Engineer: How does a small helical binder hold on to a surface where nonpolar side chains lie among acidic groups and exposed backbone? That is the problem at this site, which spans strands, loops and a helix of a MarR family DNA-binding transcriptional regulator from Actinomycetes.

The target sequence is: MASRAPEQVDALRLAVIRLERKLRKSAGSGEVTPSQYSALFALDRHGPFRLSELGRREQIGKSTVTRLVAGLEARGLVSRAVDDVDARSSIVAITDAGRALLIHLAERSNDYLRDRVDELDAADQDRLFDAVEALAKLGAPR

The starting minibinder, 65 residues long, is: SKEEYKKFSLYEKLAVFSFKSNFEFYKKLAKKDPFALLKFAIKAIEFKLKYAPRVFRYAIREVLQ

Backbone model:
């Protein structure tokens, strides 16, 4: 089986990136910053995290992750515990309010996507949904 | 008691803070969703099954005060 041409692969990459950006924008960019969303998503899937671990995962420094978590905590979207003996030891988890926000943002993205898909003709809808399984395989861990 | 709480592990302290935050969330949600308090009751049962009885009793006391 021959490999796809480089320009076809690039076109697929750009299409996925552009669609992802539209979905993220439709979810409500004014409700959370990209960093807040990324942290909430990571905590929901793989938390709880120590503050240092979250910083490493998000590739941000200690002061930045501390400020990020403080903002989320102030909104009730995460909870944090600090060891009375070692104040530098801090662990963070998403709350049910944080999970509800993620669900709400996902619902807004799905509503947007449904509206855009409805604008496609039937052939394009069929081709798009036929591709979903392949796209899911690409997104899955190896 | 606050002195008992100080002896909790970091994860037990996190569990208590999360439980309190979730109570406030479901209490607020109850204004719009008639099943909100049932949803919190399910969370309380999950908490009871996961953590030591002393941690559960402390967490319950914190939300009932």
């Amino acid at each position: 089986m021959a490999s796809r041409a480089p320009e076809q692969v690039d076109a697929l990459r750009l299409a996925v990136i552009r669609l992802e950006r539209k979905l993220r924008k439709s979810a409500g960019s004014g409700e959370v910053t990209p960093s807040q969303y990324s942290a909430l998503f990571a905590l929901d899937r793989h938390g709880p995290f120590r503050l240092s671990e979250l910083g490493r995962r998000e590739q941000i420094g200690k002061s930045t992750v501390t400020r990020l978590v403080a903002g989320l905590e102030a909104r009730g979207l995460v909870s944090r515990a600090v060891d009375d003996v070692d104040a530098r030891s801090s662990i963070v988890a998403i709350t049910d309010a944080g999970r509800a926000l993620l669900i709400h943002l996902a619902e807004r993205s799905n509503d947007y996507l449904r509206d855009r898909v409805d604008e496609l003709d039937a052939a394009d809808q069929d081709r798009l949904f036929d591709a979903v399984e392949a796209l899911a395989k690409l997104g899955a861990p190896r | 008691s606050k002195e008992e709480y100080k002896k909790f592990s970091l994860y037990e302290k996190l569990a208590v803070f999360s439980f309190k935050s979730n109570f406030e969330f479901y209490k607020k949600l109850a204004k719009k969703d008639p099943f909100a308090l049932l949803k919190f009751a399910i969370k309380a049962i999950e908490f009871k099954l996961k953590y030591a009885p002393r941690v559960f009793r402390y967490a319950i006391r914190e939300v009932l005060q």

Analyst: Nonpolar groups gain from being buried, while polar groups that lose their water need new partners. Every structure and effect here comes from prediction, not measurement, and real binding may differ. Each variant is compared with its parent, the best design up to that point.

Engineer: What does Leu10Gly do in the binder's second helix?

Analyst: It comes out far behind in the prediction. Leu10 rests against the target's Ala81, Val82, Asp83 and Ile91, where the strands meet a loop, and with glycine the binder has no reliable placement. Glycine removes the side chain and tends to loosen helices, so either effect could be responsible. Leu10 stays.

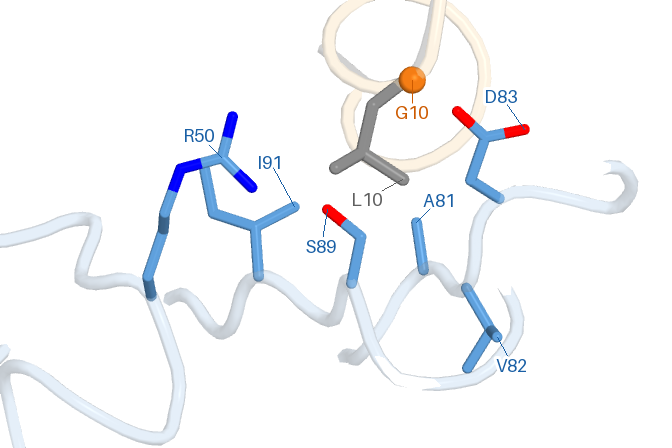
Leu10Gly is overlaid on the parent's pose, with the old side chain in gray, the new residue in orange and target residues, including Ala81, Val82, Asp83 and Ile91, in blue. Each close-up shows one of several predicted models, with close polar atoms joined by dashes; some don't hold up in repeat predictions, and the text doesn't count them.

Engineer: How about Leu14Pro with Phe23Tyr?

Analyst: That variant scores far below the parent, and its position on the target is uncertain. The binder's Leu14 covers target Pro48 and the strand residues Ser79, Arg80, Ala81, Ile91 and Ala93, while its Phe23 makes no consistent contact. Proline, which disrupts helices, is the likelier cause, though the pair cannot establish that.

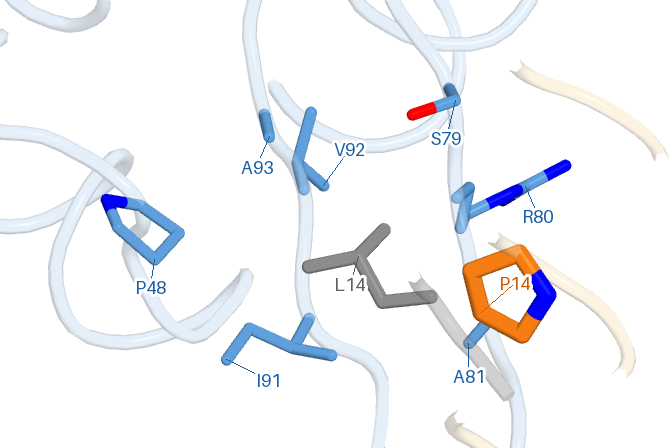
Leu14Pro is overlaid on the parent's pose near target Pro48, Ala81, Ile91 and Ala93.

Engineer: And Ser18Arg with Phe25Val?

Analyst: Together they are expected to hurt badly. In the parent, Ser18 hydrogen-bonds to target Ser79, and Phe25 lies against Asp96, Ala97 and Ala100 on the target's helix. No dependable complex emerges for the variant. Arginine may be too long, valine may cover too little, or both.

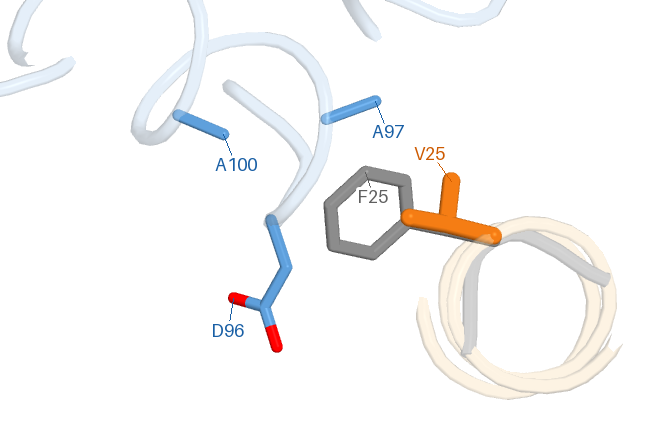
Phe25Val is overlaid on the parent's pose beside target Asp96, Ala97 and Ala100.

Engineer: What happens with Phe17Tyr?

Analyst: It scores about level with the parent. Either ring leans on target Ala81, and the added hydroxyl appears to gain nothing. The parent keeps Phe17.

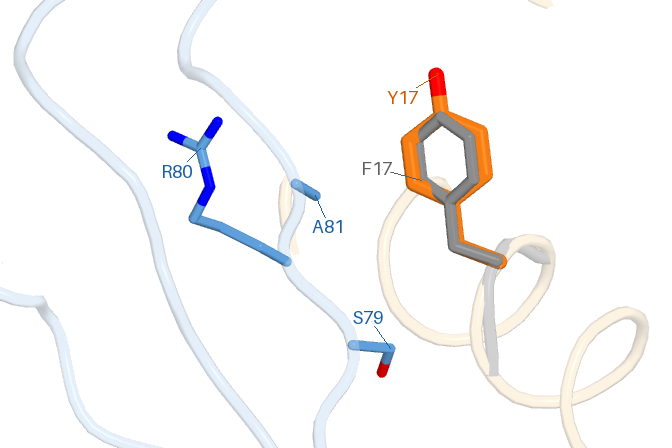
Phe17Tyr is shown with target Ser79, Arg80 and Ala81.

Engineer: How about Ser21Ala with Phe25Tyr?

Analyst: This variant comes out far ahead in the prediction and becomes the parent. The binder's Ser21 only grazes target Gly76 and Thr95, and Ala21 just brushes Thr95. Tyr25 keeps the ring against target Asp96 and Ala97 but loses Ala100. Meanwhile Lys43, on the binder's third helix, now lies near target Arg99, another positive charge.

These contacts do not explain the gain. Alanine favors helices more than serine does, and tyrosine may suit a partly exposed edge, but neither mutation can take the credit alone.

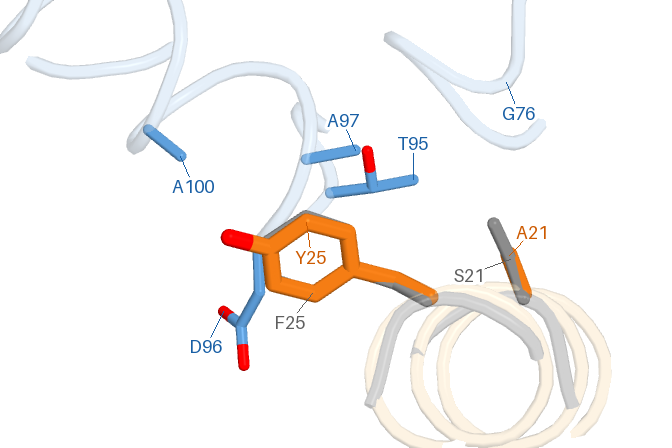
Phe25Tyr and Ser21Ala are shown with target Gly76, Thr95, Asp96, Ala97 and Ala100.

Engineer: From that parent, what do Leu14Tyr and Tyr25Ile do?

Analyst: They put the design far behind in the prediction. The parent's Leu14 nestles against the target's strands, here touching Val92 too, and its Tyr25 covers the start of the target's helix. The variant has no clear docking position. Crowding at 14 and loss of the ring at 25 are both plausible causes.

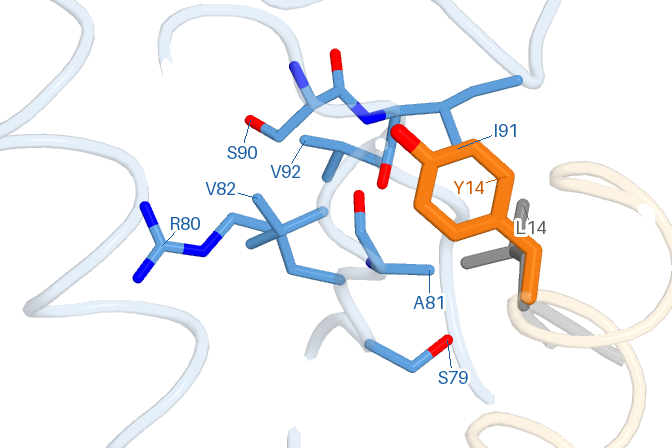
Leu14Tyr is overlaid on the parent's pose near target Ser79, Ala81, Ile91 and Val92.

Engineer: What about Leu14Pro alone?

Analyst: It scores far below the parent. Leucine's broad contact with the strands gives way to an uncertain placement, so proline is damaging even without Phe23Tyr. It probably both removes nonpolar contact and distorts the helix that carries most of the interface.

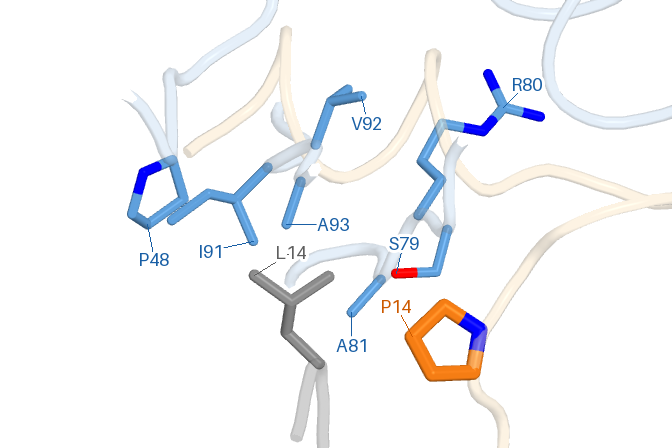
Leu14Pro is overlaid on the parent's pose among target Pro48, Ala81, Ile91, Val92 and Ala93.

Engineer: And Ser18Asn?

Analyst: That mutation is expected to help, and it joins Ala21 and Tyr25 in the parent. Like serine, Asn18 hydrogen-bonds to target Ser79, but it also fits against that residue and adds a hydrogen bond to the backbone of target Ile94. The longer amide seems to bridge two polar sites, which may outweigh the contact that binder Leu14 loses with Ser79.

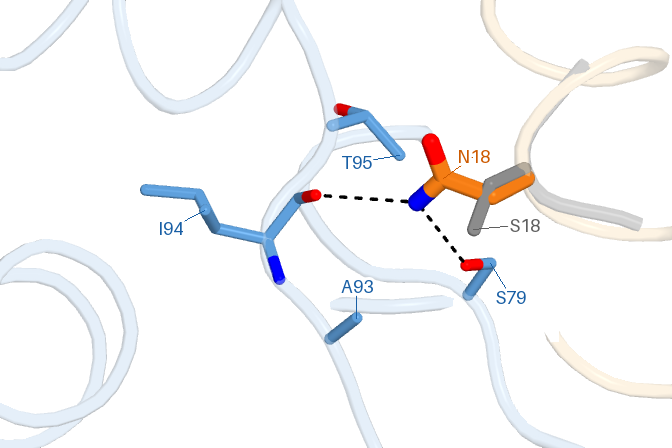
Ser18Asn is shown with target Ser79, Ala93, Ile94 and Thr95.

Engineer: How does Tyr25Leu fare?

Analyst: It falls far behind in the prediction. Tyrosine lies over target Asp96 and Ala97, whereas with leucine the binder cannot be placed with confidence. Leucine is nonpolar and good in helices, so those properties seem insufficient here. A flat aromatic face may be what matters.

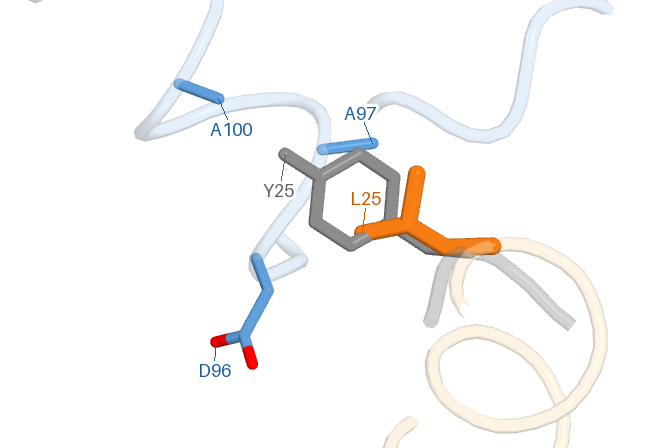
Tyr25Leu is shown with target Asp96, Ala97 and Ala100.

Engineer: What about Phe17Ile with Asn18Phe?

Analyst: The pair scores far below the parent. There, Phe17 touches target Ala81 and Asn18 bonds to target Ser79 and Ile94, but the variant gives no trustworthy arrangement. A phenylalanine side chain cannot make those hydrogen bonds, which is a likely cost, although isoleucine may contribute.

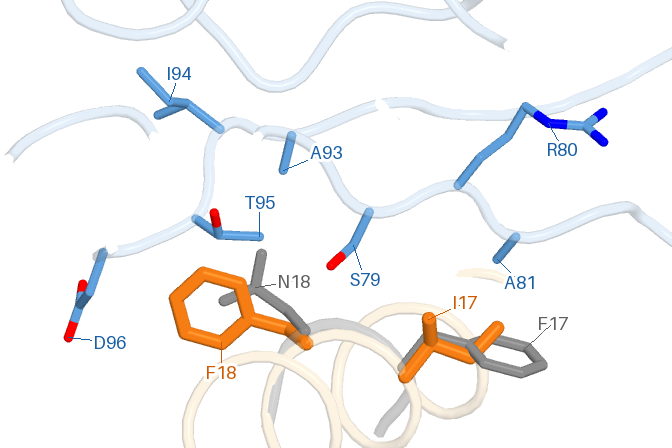
Asn18Phe and Phe17Ile are shown near target Ser79, Ala81, Ala93 and Ile94.

Engineer: What does Asn22Arg do?

Analyst: It is expected to hurt severely. The binder's Asn22 sits against target Asp96 and hydrogen-bonds to its backbone, and with arginine the docking becomes uncertain. A positive charge might seem attractive beside aspartate, but a close backbone bond probably depends more on side-chain length and geometry.

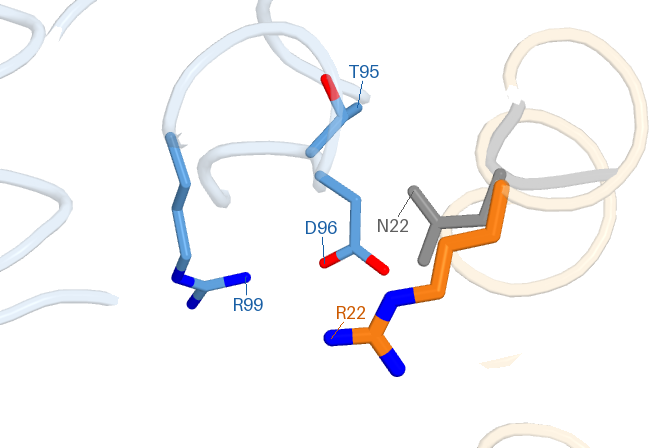
Asn22Arg is overlaid on the parent's pose beside target Thr95, Asp96 and Arg99.

Engineer: And Lys13Asn with Asn22Lys?

Analyst: That variant comes out far behind in the prediction, with no well-defined complex. It removes both the binder's Lys13, which forms a salt bridge with Asp84 in a target loop, and the amide that bonds to target Asp96. This fits a poor tolerance for long cations at 22, but the two losses cannot be separated.

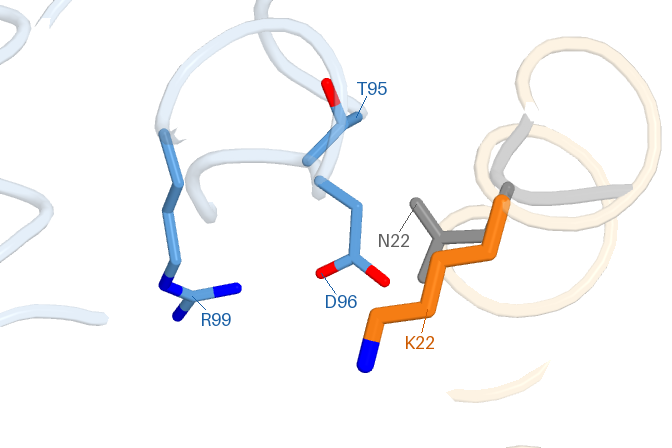
Asn22Lys is overlaid on the parent's pose beside target Thr95, Asp96 and Arg99.

Engineer: How about Tyr25Arg?

Analyst: Arginine scores far below tyrosine. The ring's contact with target Asp96 and Ala97 has no reliable replacement, despite the nearby negative charge. As with leucine, this suggests a preference for an aromatic ring.

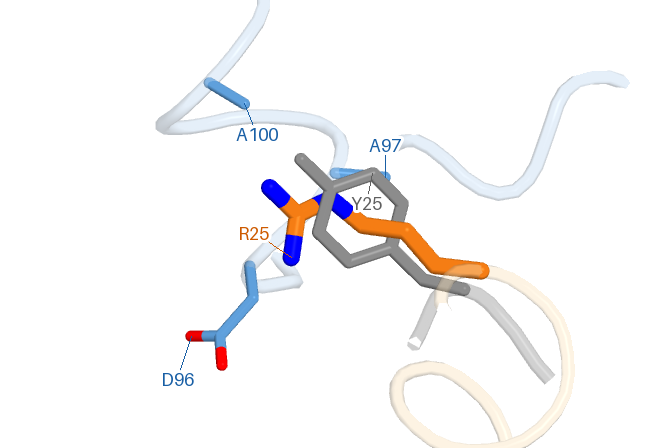
Tyr25Arg is shown with target Asp96, Ala97 and Ala100.

Engineer: What happens with Lys13Thr and Asn18Lys?

Analyst: They are expected to hurt greatly, and the binder's placement is unresolved. Threonine cannot form the salt bridge to target Asp84, and lysine is unlikely to reproduce asparagine's link between target Ser79 and Ile94. Either could account for the drop.

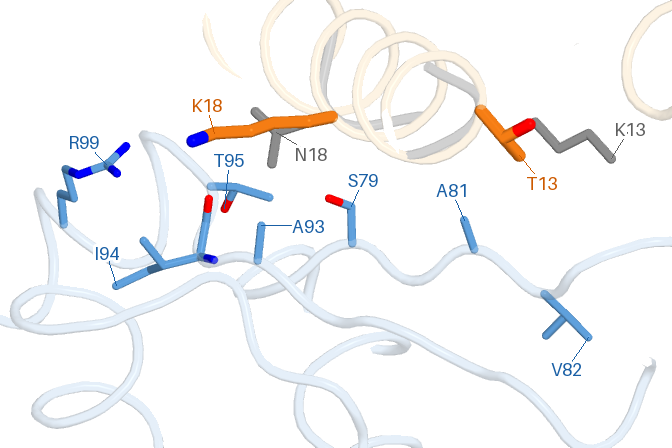
Asn18Lys and Lys13Thr are overlaid on the parent's pose near target Ser79, Val82, Ala93 and Ile94.

Engineer: And Leu10Asn?

Analyst: It lands far behind in the prediction. This variant does have a defined placement, in which Asn10 hydrogen-bonds to target Asp83, but leucine's packing against Ala81, Val82, Asp83 and Ile91 is gone. The polar bond apparently cannot repay the lost nonpolar burial, which agrees with the glycine result.

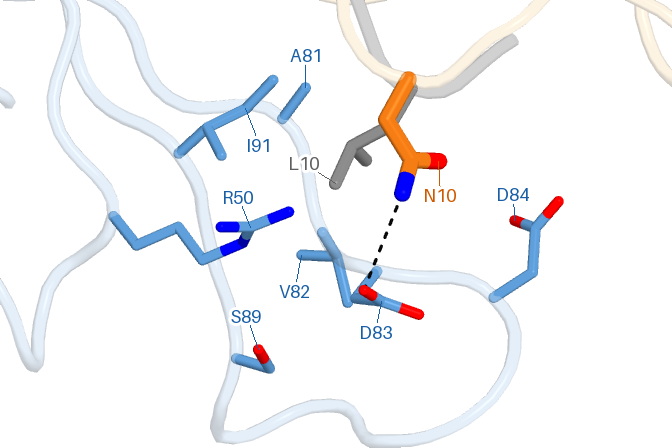
Leu10Asn is shown near target Ala81, Val82, Asp83 and Ile91.

Engineer: What about Asn22Tyr with Lys43Tyr?

Analyst: The variant scores far below the parent and has no convincing docked arrangement. Both original residues engage target Asp96, Asn22 through its backbone and Lys43 through a salt bridge. Any relief from removing the positive charge near target Arg99 seems outweighed by those losses or by the added bulk.

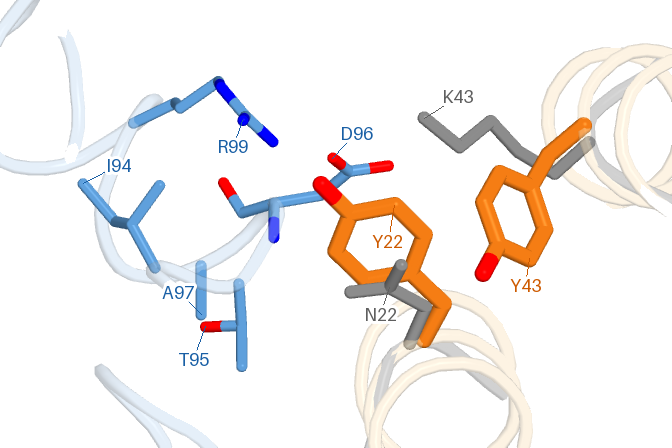
Asn22Tyr and Lys43Tyr are overlaid on the parent's pose near target Thr95, Asp96, Ala97 and Arg99.

Engineer: Which design is best overall?

Analyst: The one carrying Ser18Asn, Ser21Ala and Phe25Tyr. It comes out far ahead of the start, and its interface is predicted with confidence.

Its sequence is: SKEEYKKFSLYEKLAVFNFKANFEYYKKLAKKDPFALLKFAIKAIEFKLKYAPRVFRYAIREVLQ

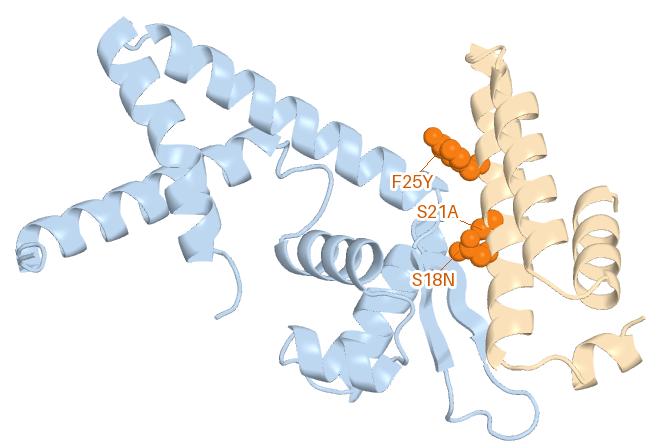
The whole final complex shows the target in pale blue and the binder in pale orange, with the side chains changed by Ser18Asn, Ser21Ala and Phe25Tyr as orange spheres.

Engineer: So what does this target want from a binder?

Analyst: The predictions favor a helix that lays nonpolar side chains over the target's strands around Ala81 and Ile91. Binder Leu10 and Leu14 carry that contact, flanked by Tyr11 and by either phenylalanine or tyrosine at 17. Further along, they favor compact amides that reach target backbone, Asn18 to Ile94 and Asn22 to Asp96, and an aromatic ring at 25, best seen as tyrosine paired with Ala21.

In the modelled complex, binder Lys13 also pairs with target Asp84, and binder Tyr26 and Lys43 engage target Asp96, though no variant isolates their worth or that of Tyr11.

The predictions disfavor glycine or asparagine at 10, proline at 14, arginine at 22, and leucine or arginine at 25. Bulky or long replacements at 14, 18 and 22 generally look risky, although most of that evidence comes from paired mutations. Near the target's Asp96, keeping shape and hydrogen bonds is favored over simply adding positive charge.